Interviewer: The target is a DUF2007 domain-containing protein from Gammaproteobacteria: MALITIAKLHDMTLAQLVRMKFEIEDIPVHLGSEGFASLLGAETGFSALRIQVPEAFEARARAVFDELMAQIDSA

The starting nanobody, numbered sequentially along its chain, is: QVQLQESGGGLVQPGGSLRLSCAASGSISGIRIMGWYRQAPGKQRELVAAIIRSGVPLYADSVKGRFTISRDNAKNTVYLQMNSLKPEDTAVYYCTAYDSETGENYWGQGTQVTVSS

Backbone model:
């Protein structure tokens, strides 16, 4: 099953929050890092965290993601 | 700058309860998420619970049904009520805050929670 990236986030806490939300909604999710080899160095100021889901879940995942971001912004 | 002050940790028996507090002060207008990470010896830091400024709580599976996160907007304080504590909950608990306007995270100094007979 192919994974697709629906968002890139630059904060671990925000990315983990998205993962927790997707788990509640029963959406399989993977947090991928850009430049995996460079991440081993611990000084990767250019790293992003990819929110990745199976292709079959794209529409649901984007809807849930957008709703969560709106909730964060509306507070 | 944002300052986070944790309190409420300690030693407790299995099955016991503790309540952690985290007060935020400083330039807090952009803080949209507050929460708790924990780190046990030899393990990676993990997000345990978070609450969006609107009041929506989220939890790690390992603590669902046992921990409750809440907030007091008047005091800019979040709480973690930890019930039915288990030895595997032993860790240093860190309050965290995320400023969605700047993308910055802030961390407290940590408070030790020890669950032991």
């Amino acid at each position: 099953m192919a994974l697709i990236t629906i968002a890139k986030l630059h904060d671990m806490t925000l990315a983990q929050l998205v993962r927790m939300k997707f788990e509640i909604e029963d959406i399989p999710v993977h947090l991928g890092s850009e430049g995996f080899a460079s991440l081993l160095g611990a000084e990767t100021g250019f790293s992003a965290l990819r929110i990745q889901v199976p292709e079959a879940f794209e529409a649901r995942a984007r809807a849930v993601f957008d709703e969560l971001m709106a909730q964060i912004d509306s507070a | 700058q944002v300052q986070l002050q944790e309190s409420g940790g300690g030693l407790v028996q299995p099955g016991g309860s503790l309540r952690l507090s985290c007060a935020a002060s400083g330039s807090i207008s952009g803080i949209r998420i507050m929460g708790w990470y924990r780190q046990a010896p030899g393990k990676q830091r993990e997000l345990v619970a978070a609450i969006i400024r609107s009041g929506v709580p989220l939890y790690a599976d390992s603590v669902k049904g046992r921990f409750t996160i809440s907030r007091d907007n008047a005091k800019n304080t979040v709480y973690l009520q930890m019930n039915s504590l288990k030895p595997e909950d032993t860790a240093v608990y860190y309050c965290t805050a995320y400023d969605s306007e700047t993308g910055e995270n802030y961390w407290g100094q940590g408070t030790q929670v020890t669950v032991s007979s």

Designer: All structures and binding outcomes here are computed predictions, not laboratory measurements.

Interviewer: The first round changes the binder's serine 100 to arginine, in CDR3. What happens?

Designer: The design is predicted to bind more tightly and becomes the parent for further substitutions. Ser100 has no consistent partner, whereas arginine lies against the target's Ile72 and forms a salt bridge with Asp73. Its reach and positive charge probably both help.

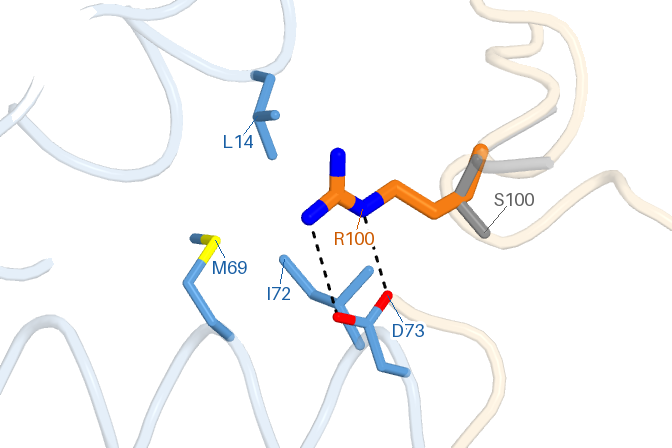
Serine 100 to arginine, with the old side chain gray, the new one orange, and target residues including Ile72 and Asp73 blue. These views use one predicted model apiece and draw its polar contacts as dashes; the text follows the consensus of the predictions, so the two can differ.

Interviewer: What about isoleucine 52 to leucine in CDR2, with tyrosine 98 to tryptophan in CDR3?

Designer: Predicted binding is about the same, so the parent stays. Leu52 adds the target's Gln71 to its Ile72 contact, and Trp98 adds a hydrogen bond to Asp11 and contact with Leu14. The binder's Arg100 leaves target Ile72, however, perhaps offsetting those gains.

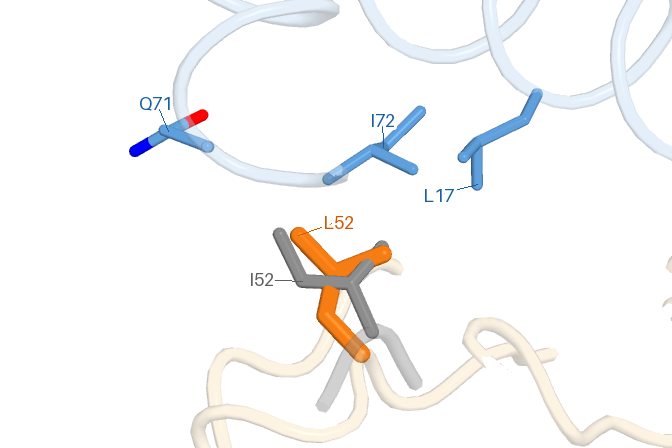
Isoleucine 52 to leucine, with target Leu17, Gln71 and Ile72.

Interviewer: And asparagine 105 to leucine, in CDR3?

Designer: It is predicted to bind far more weakly and is dropped. Asn105 hydrogen-bonds to the target's Asp11, which a leucine side chain cannot do. That is a plausible cause, though the variant cannot be placed reliably on the target.

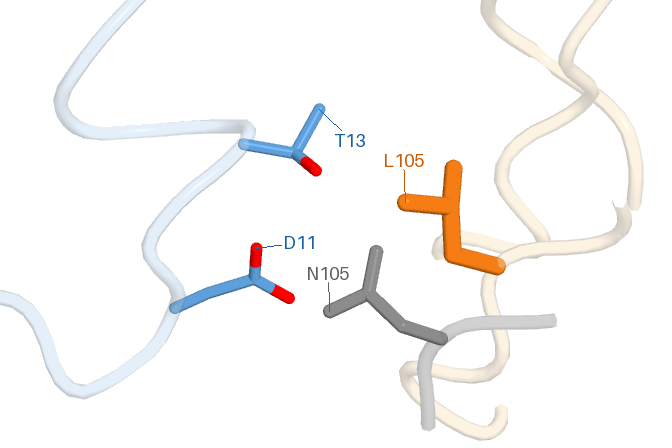
Asparagine 105 to leucine, with target Asp11 and Thr13.

Interviewer: How does leucine 58 to methionine fare, in CDR2?

Designer: It roughly matches the parent in silico and is not kept. Both side chains rest on the target's Leu17, Met20 and Lys21, so one hydrophobic residue seems to stand in for the other.

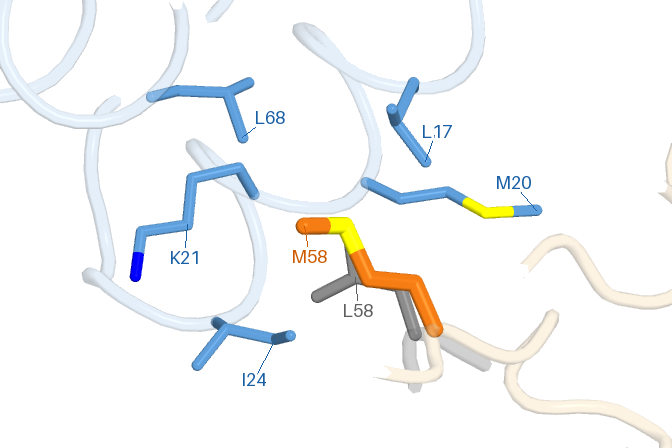
Leucine 58 to methionine, with target residues including Leu17, Met20 and Lys21.

Interviewer: Next door, what does tyrosine 59 to phenylalanine do?

Designer: Predicted binding hardly moves, and tyrosine stays. Either ring only grazes the target's Met20, suggesting that the hydroxyl contributes little.

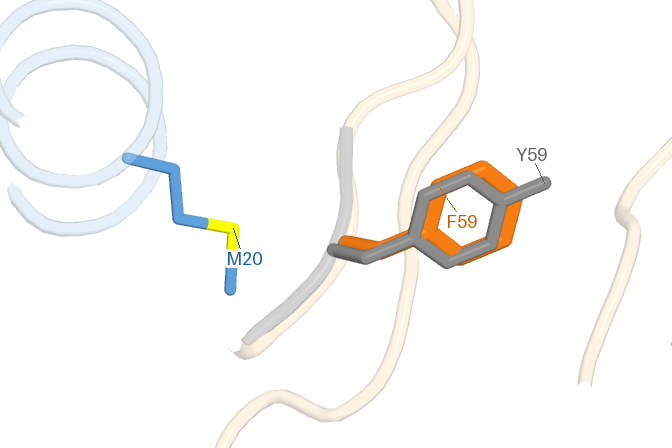
Tyrosine 59 to phenylalanine, with target Met20.

Interviewer: What about isoleucine 33 to lysine in CDR1, together with isoleucine 52 to valine?

Designer: The pair is predicted to bind far worse and is discarded. The parent's Ile33 touches target Leu17, and its Ile52 touches target Ile72. Adding charge and shortening a side chain could both spoil this hydrophobic contact, but the variant's placement is uncertain and neither substitution is isolated.

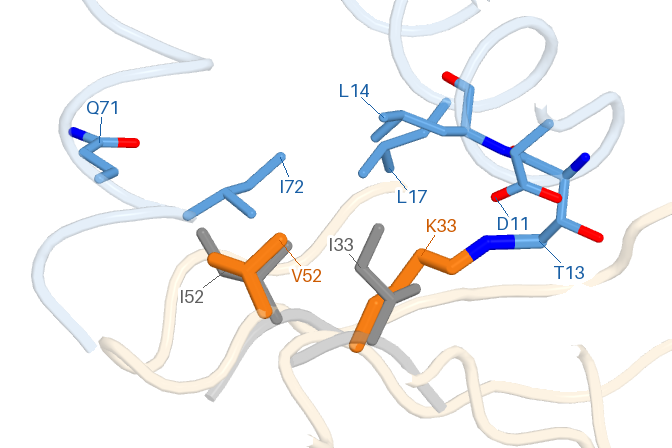
Isoleucine 33 to lysine and isoleucine 52 to valine, with target residues including Leu17 and Ile72.

Interviewer: And isoleucine 52 to threonine alone?

Designer: That underperforms in silico, so the parent stands. Threonine is branched like isoleucine but smaller and polar, probably a poorer partner for the target's Ile72. There is no dependable structure to confirm this.

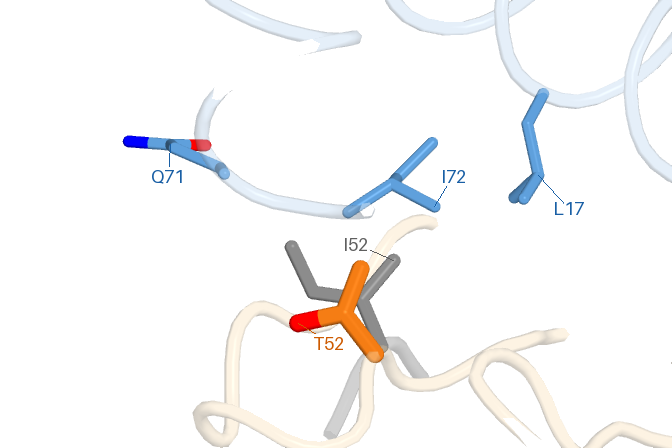
Isoleucine 52 to threonine, with target Leu17, Gln71 and Ile72.

Interviewer: What comes of isoleucine 33 to serine?

Designer: It is predicted to bind more weakly and is set aside. Contact with target Leu17 gives way to a hydrogen bond with Asp11, and the binder shifts. It gains contacts at the target's His10 and Met12, but binder Leu58 leaves target Lys21 and binder Arg100 leaves target Ile72. The new hydrogen bonds apparently cannot repay the lost packing.

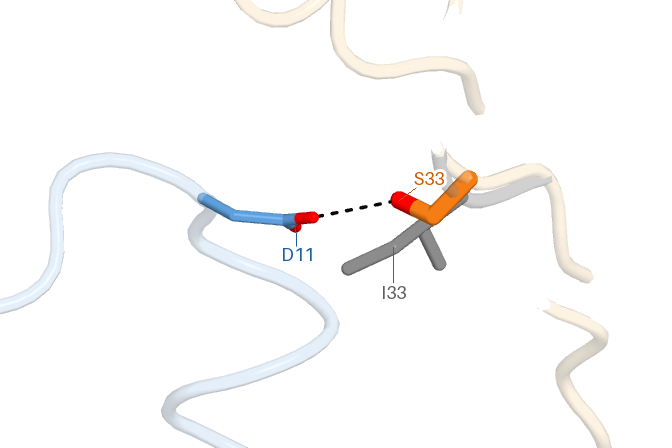
Isoleucine 33 to serine, with target Asp11 and the old binder overlaid on the new pose.

Interviewer: How about tyrosine 98 to lysine?

Designer: The variant is predicted to bind worse, so tyrosine remains. Lysine keeps the contact with target Asp11, adds a salt bridge to it and touches Leu14. These contacts do not explain the loss, though a broad ring may simply fit better.

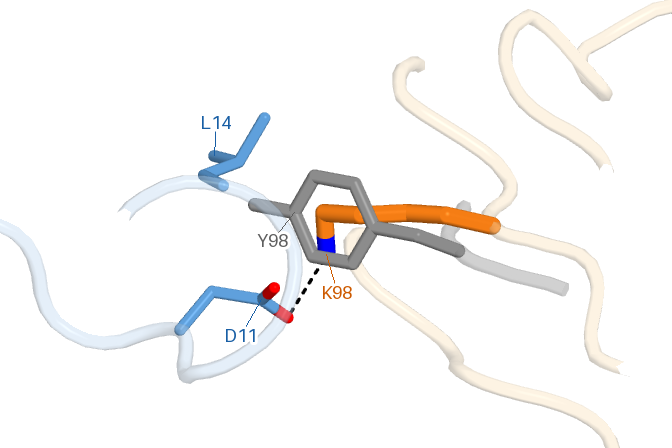
Tyrosine 98 to lysine, with target Asp11 and Leu14.

Interviewer: This round pairs serine 54 to isoleucine with valine 56 to isoleucine, both in CDR2. What is the result?

Designer: It outperforms the parent in silico, and both are carried forward. Ser54 has no lasting contact, while Ile54 lies against the target's Gln71 and Ser74. Ile56 settles onto Gln71, which valine only brushes, and the binder's framework Tyr37 gains packing against target Thr13. Larger nonpolar side chains seem to fill spare room, though their shares cannot be separated.

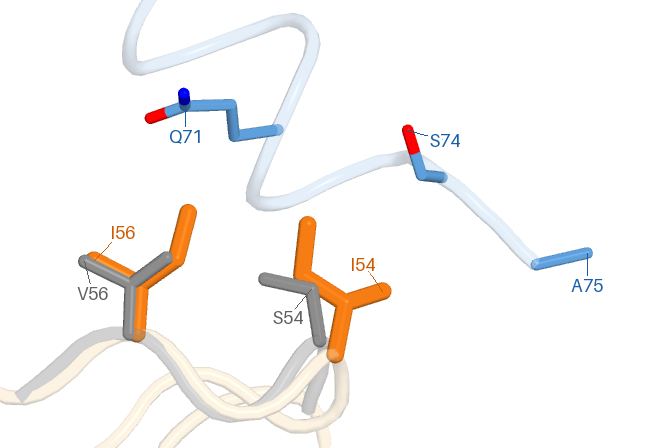
Serine 54 to isoleucine and valine 56 to isoleucine, with target Gln71, Ser74 and Ala75.

Interviewer: What if isoleucine 52 to leucine and leucine 58 to methionine now come together?

Designer: This design is predicted to bind more tightly and becomes the parent. Position 52 trades the target's Leu17 for Gln71 while keeping Ile72. Position 58 keeps target Leu17 and trades Met20 for Lys21 and Leu68. Neither substitution brings a gain in its earlier round, so the benefit may depend on their pairing or on the new isoleucines nearby.

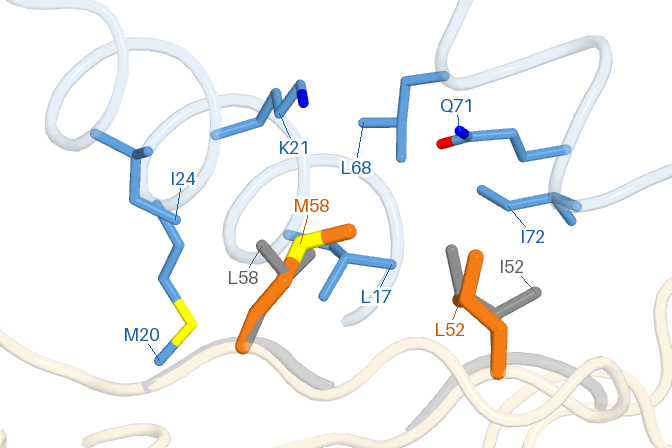
Leucine 58 to methionine and isoleucine 52 to leucine, with target residues including Leu17, Lys21, Leu68 and Gln71.

Interviewer: And arginine 32 to glycine in CDR1, with tyrosine 98 to serine?

Designer: Together they underperform in silico, and neither is kept. Arg32 hydrogen-bonds to the backbone of target Ser74, whereas glycine scarcely reaches Ile72. Ser98 replaces the ring's packing on target Asp11 with a hydrogen bond and touches Thr13. Despite some new packing elsewhere, removing either large side chain could be costly.

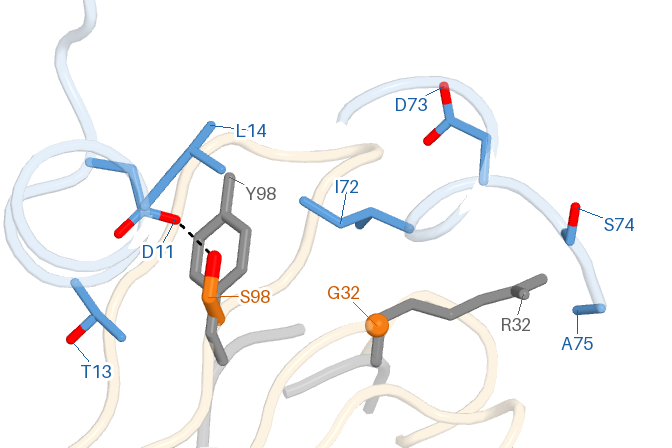
Tyrosine 98 to serine and arginine 32 to glycine, with target residues including Asp11, Thr13, Ile72 and Ser74.

Interviewer: What does asparagine 105 to serine do?

Designer: It is predicted to bind better, giving a new parent. Serine retains the hydrogen bonds to target Asp11 and Thr13 and adds one from its own backbone to Asp11. The binder's Tyr37 loses its bond to target Thr13 but meets Gln16, while binder Met58 gains target Met20 and Ile24. Binder Asp61 also no longer sits near the like-charged target Glu23. The smaller residue may allow a snugger fit.

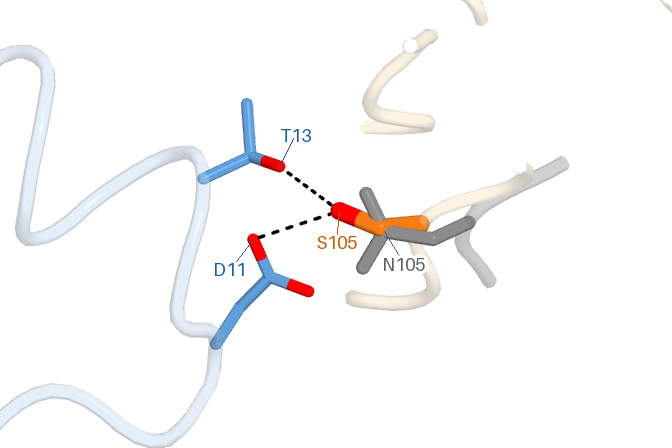
Asparagine 105 to serine, with target Asp11 and Thr13.

Interviewer: How about isoleucine 54 to leucine plus serine 105 to aspartate?

Designer: That combination is predicted to bind far more weakly and is dropped. Leu54 only skims the target's Gln71 and Ser74, where isoleucine packs. Asp105 still bonds to target Thr13 but loses Asp11, plausibly through repulsion between negative charges. Both substitutions may contribute.

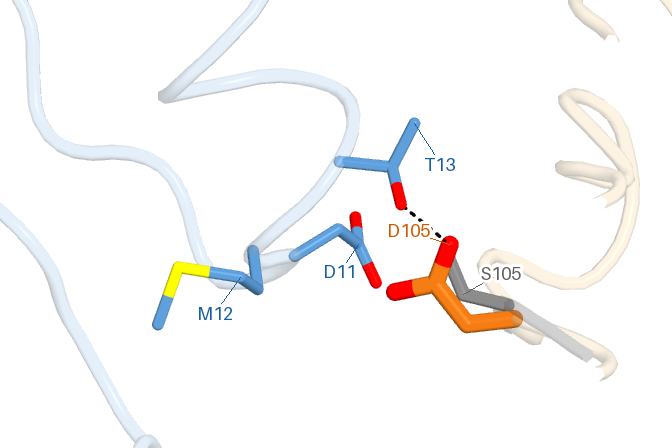
Serine 105 to aspartate, with target Asp11, Met12 and Thr13.

Interviewer: And arginine 53 to lysine in CDR2, with tyrosine 98 to tryptophan?

Designer: Computed binding is essentially level, so the parent stays. Neither residue at 53 holds a consistent contact. Trp98 keeps tyrosine's target partners, Asp11 and Leu14, and adds Ile72. Meanwhile the binder's Arg100 loses target Ile72, and its Arg32 loses the bond to target Ser74.

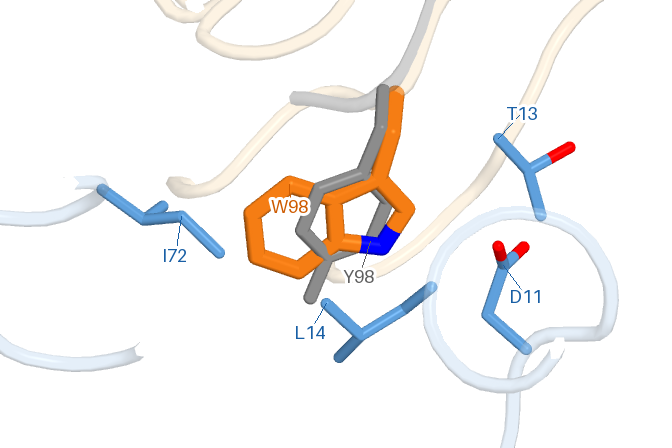
Tyrosine 98 to tryptophan, with target Asp11, Thr13, Leu14 and Ile72.

Interviewer: What about methionine 58 to aspartate, also with tyrosine 98 to tryptophan?

Designer: The pair is predicted to bind worse and is not adopted. Met58 spans the target's Leu17, Met20, Lys21, Ile24 and Leu68, while aspartate has only Leu17 and a salt bridge to Lys21. Position 98 keeps its partners, so lost hydrophobic coverage at 58 is the likelier cause.

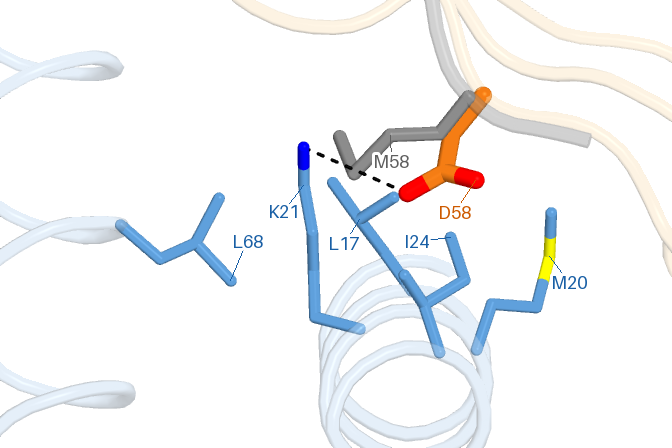
Methionine 58 to aspartate, with target Leu17, Met20, Lys21, Ile24 and Leu68.

Interviewer: And tyrosine 98 to tryptophan by itself?

Designer: It is predicted to bind about equally well, and tyrosine stays. The larger ring again reaches target Ile72, while the binder's Arg100 moves its packing from that residue to Asp73. Contact seems to be redistributed with no net gain.

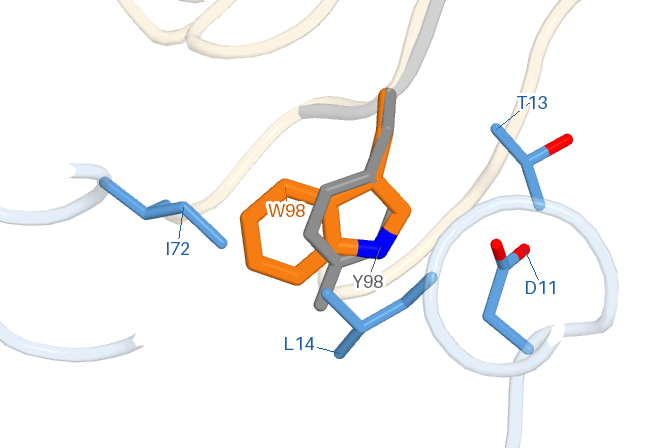
Tyrosine 98 to tryptophan, with target residues including Asp11, Leu14 and Ile72.

Interviewer: What follows from arginine 100 to tyrosine with serine 105 to glutamine?

Designer: The design underperforms by a wide margin in silico and is discarded. Tyr100 touches the target's Ile72 and Asp73 but cannot form arginine's salt bridge. Gln105 bonds to target Thr13 but loses Asp11, and binder Asp61 again approaches target Glu23. Any of these could matter.

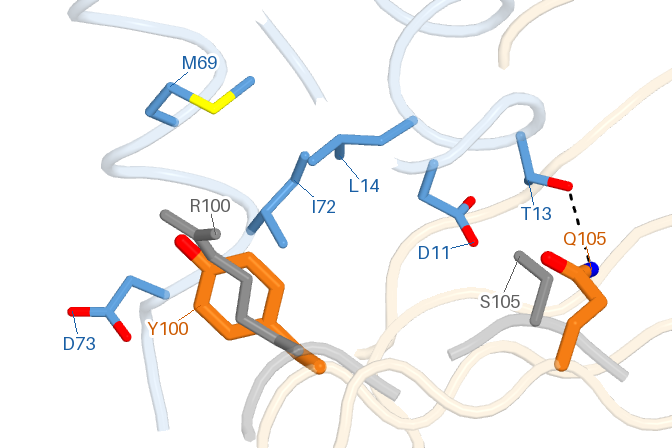
Arginine 100 to tyrosine and serine 105 to glutamine, with target residues including Asp11, Thr13, Ile72 and Asp73.

Interviewer: Which design is best overall?

Designer: The one carrying Leu52, Ile54, Ile56, Met58, Arg100 and Ser105, which is predicted to bind far better than the starting nanobody: QVQLQESGGGLVQPGGSLRLSCAASGSISGIRIMGWYRQAPGKQRELVAAILRIGIPMYADSVKGRFTISRDNAKNTVYLQMNSLKPEDTAVYYCTAYDRETGESYWGQGTQVTVSS

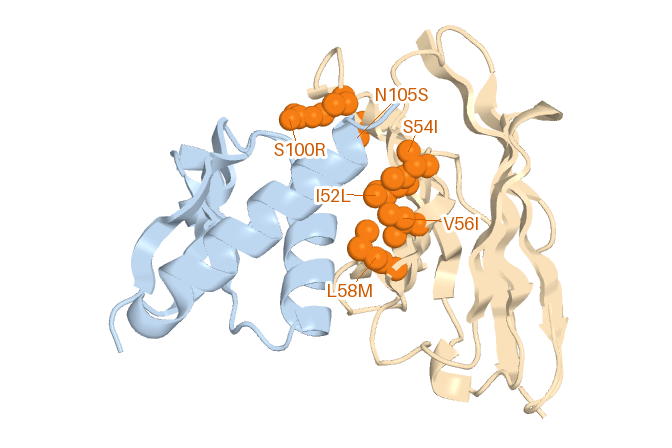
The final complex, with the target pale blue, the binder pale orange, and side chains that differ from the start as orange spheres.

Interviewer: So what does this target want from a binder?

Designer: The predictions favor hydrophobic side chains against its helices: binder Ile33 on target Leu17 and Ile72, binder Met58 across the patch around target Met20 and Leu68, and binder Leu52, Ile54 and Ile56 around target Gln71. The nanobody's framework Tyr37 and Leu47 also make contact, although no round varies them.

Around that patch, they favor specific polar partners. The binder's Arg100 pairs with target Asp73, its Arg32 bonds to the nearby target backbone, and a small, neutral hydrogen-bonding residue at 105 meets target Asp11 and Thr13. Binder position 98 does best with an aromatic ring, either tyrosine or tryptophan.

They disfavor polar or charged replacements at binder positions 33, 52 and 58, and leucine, aspartate or glutamine at 105, though some of that evidence comes from paired substitutions. In these models, a new hydrogen bond or salt bridge does not make up for giving away a well-placed hydrophobic side chain.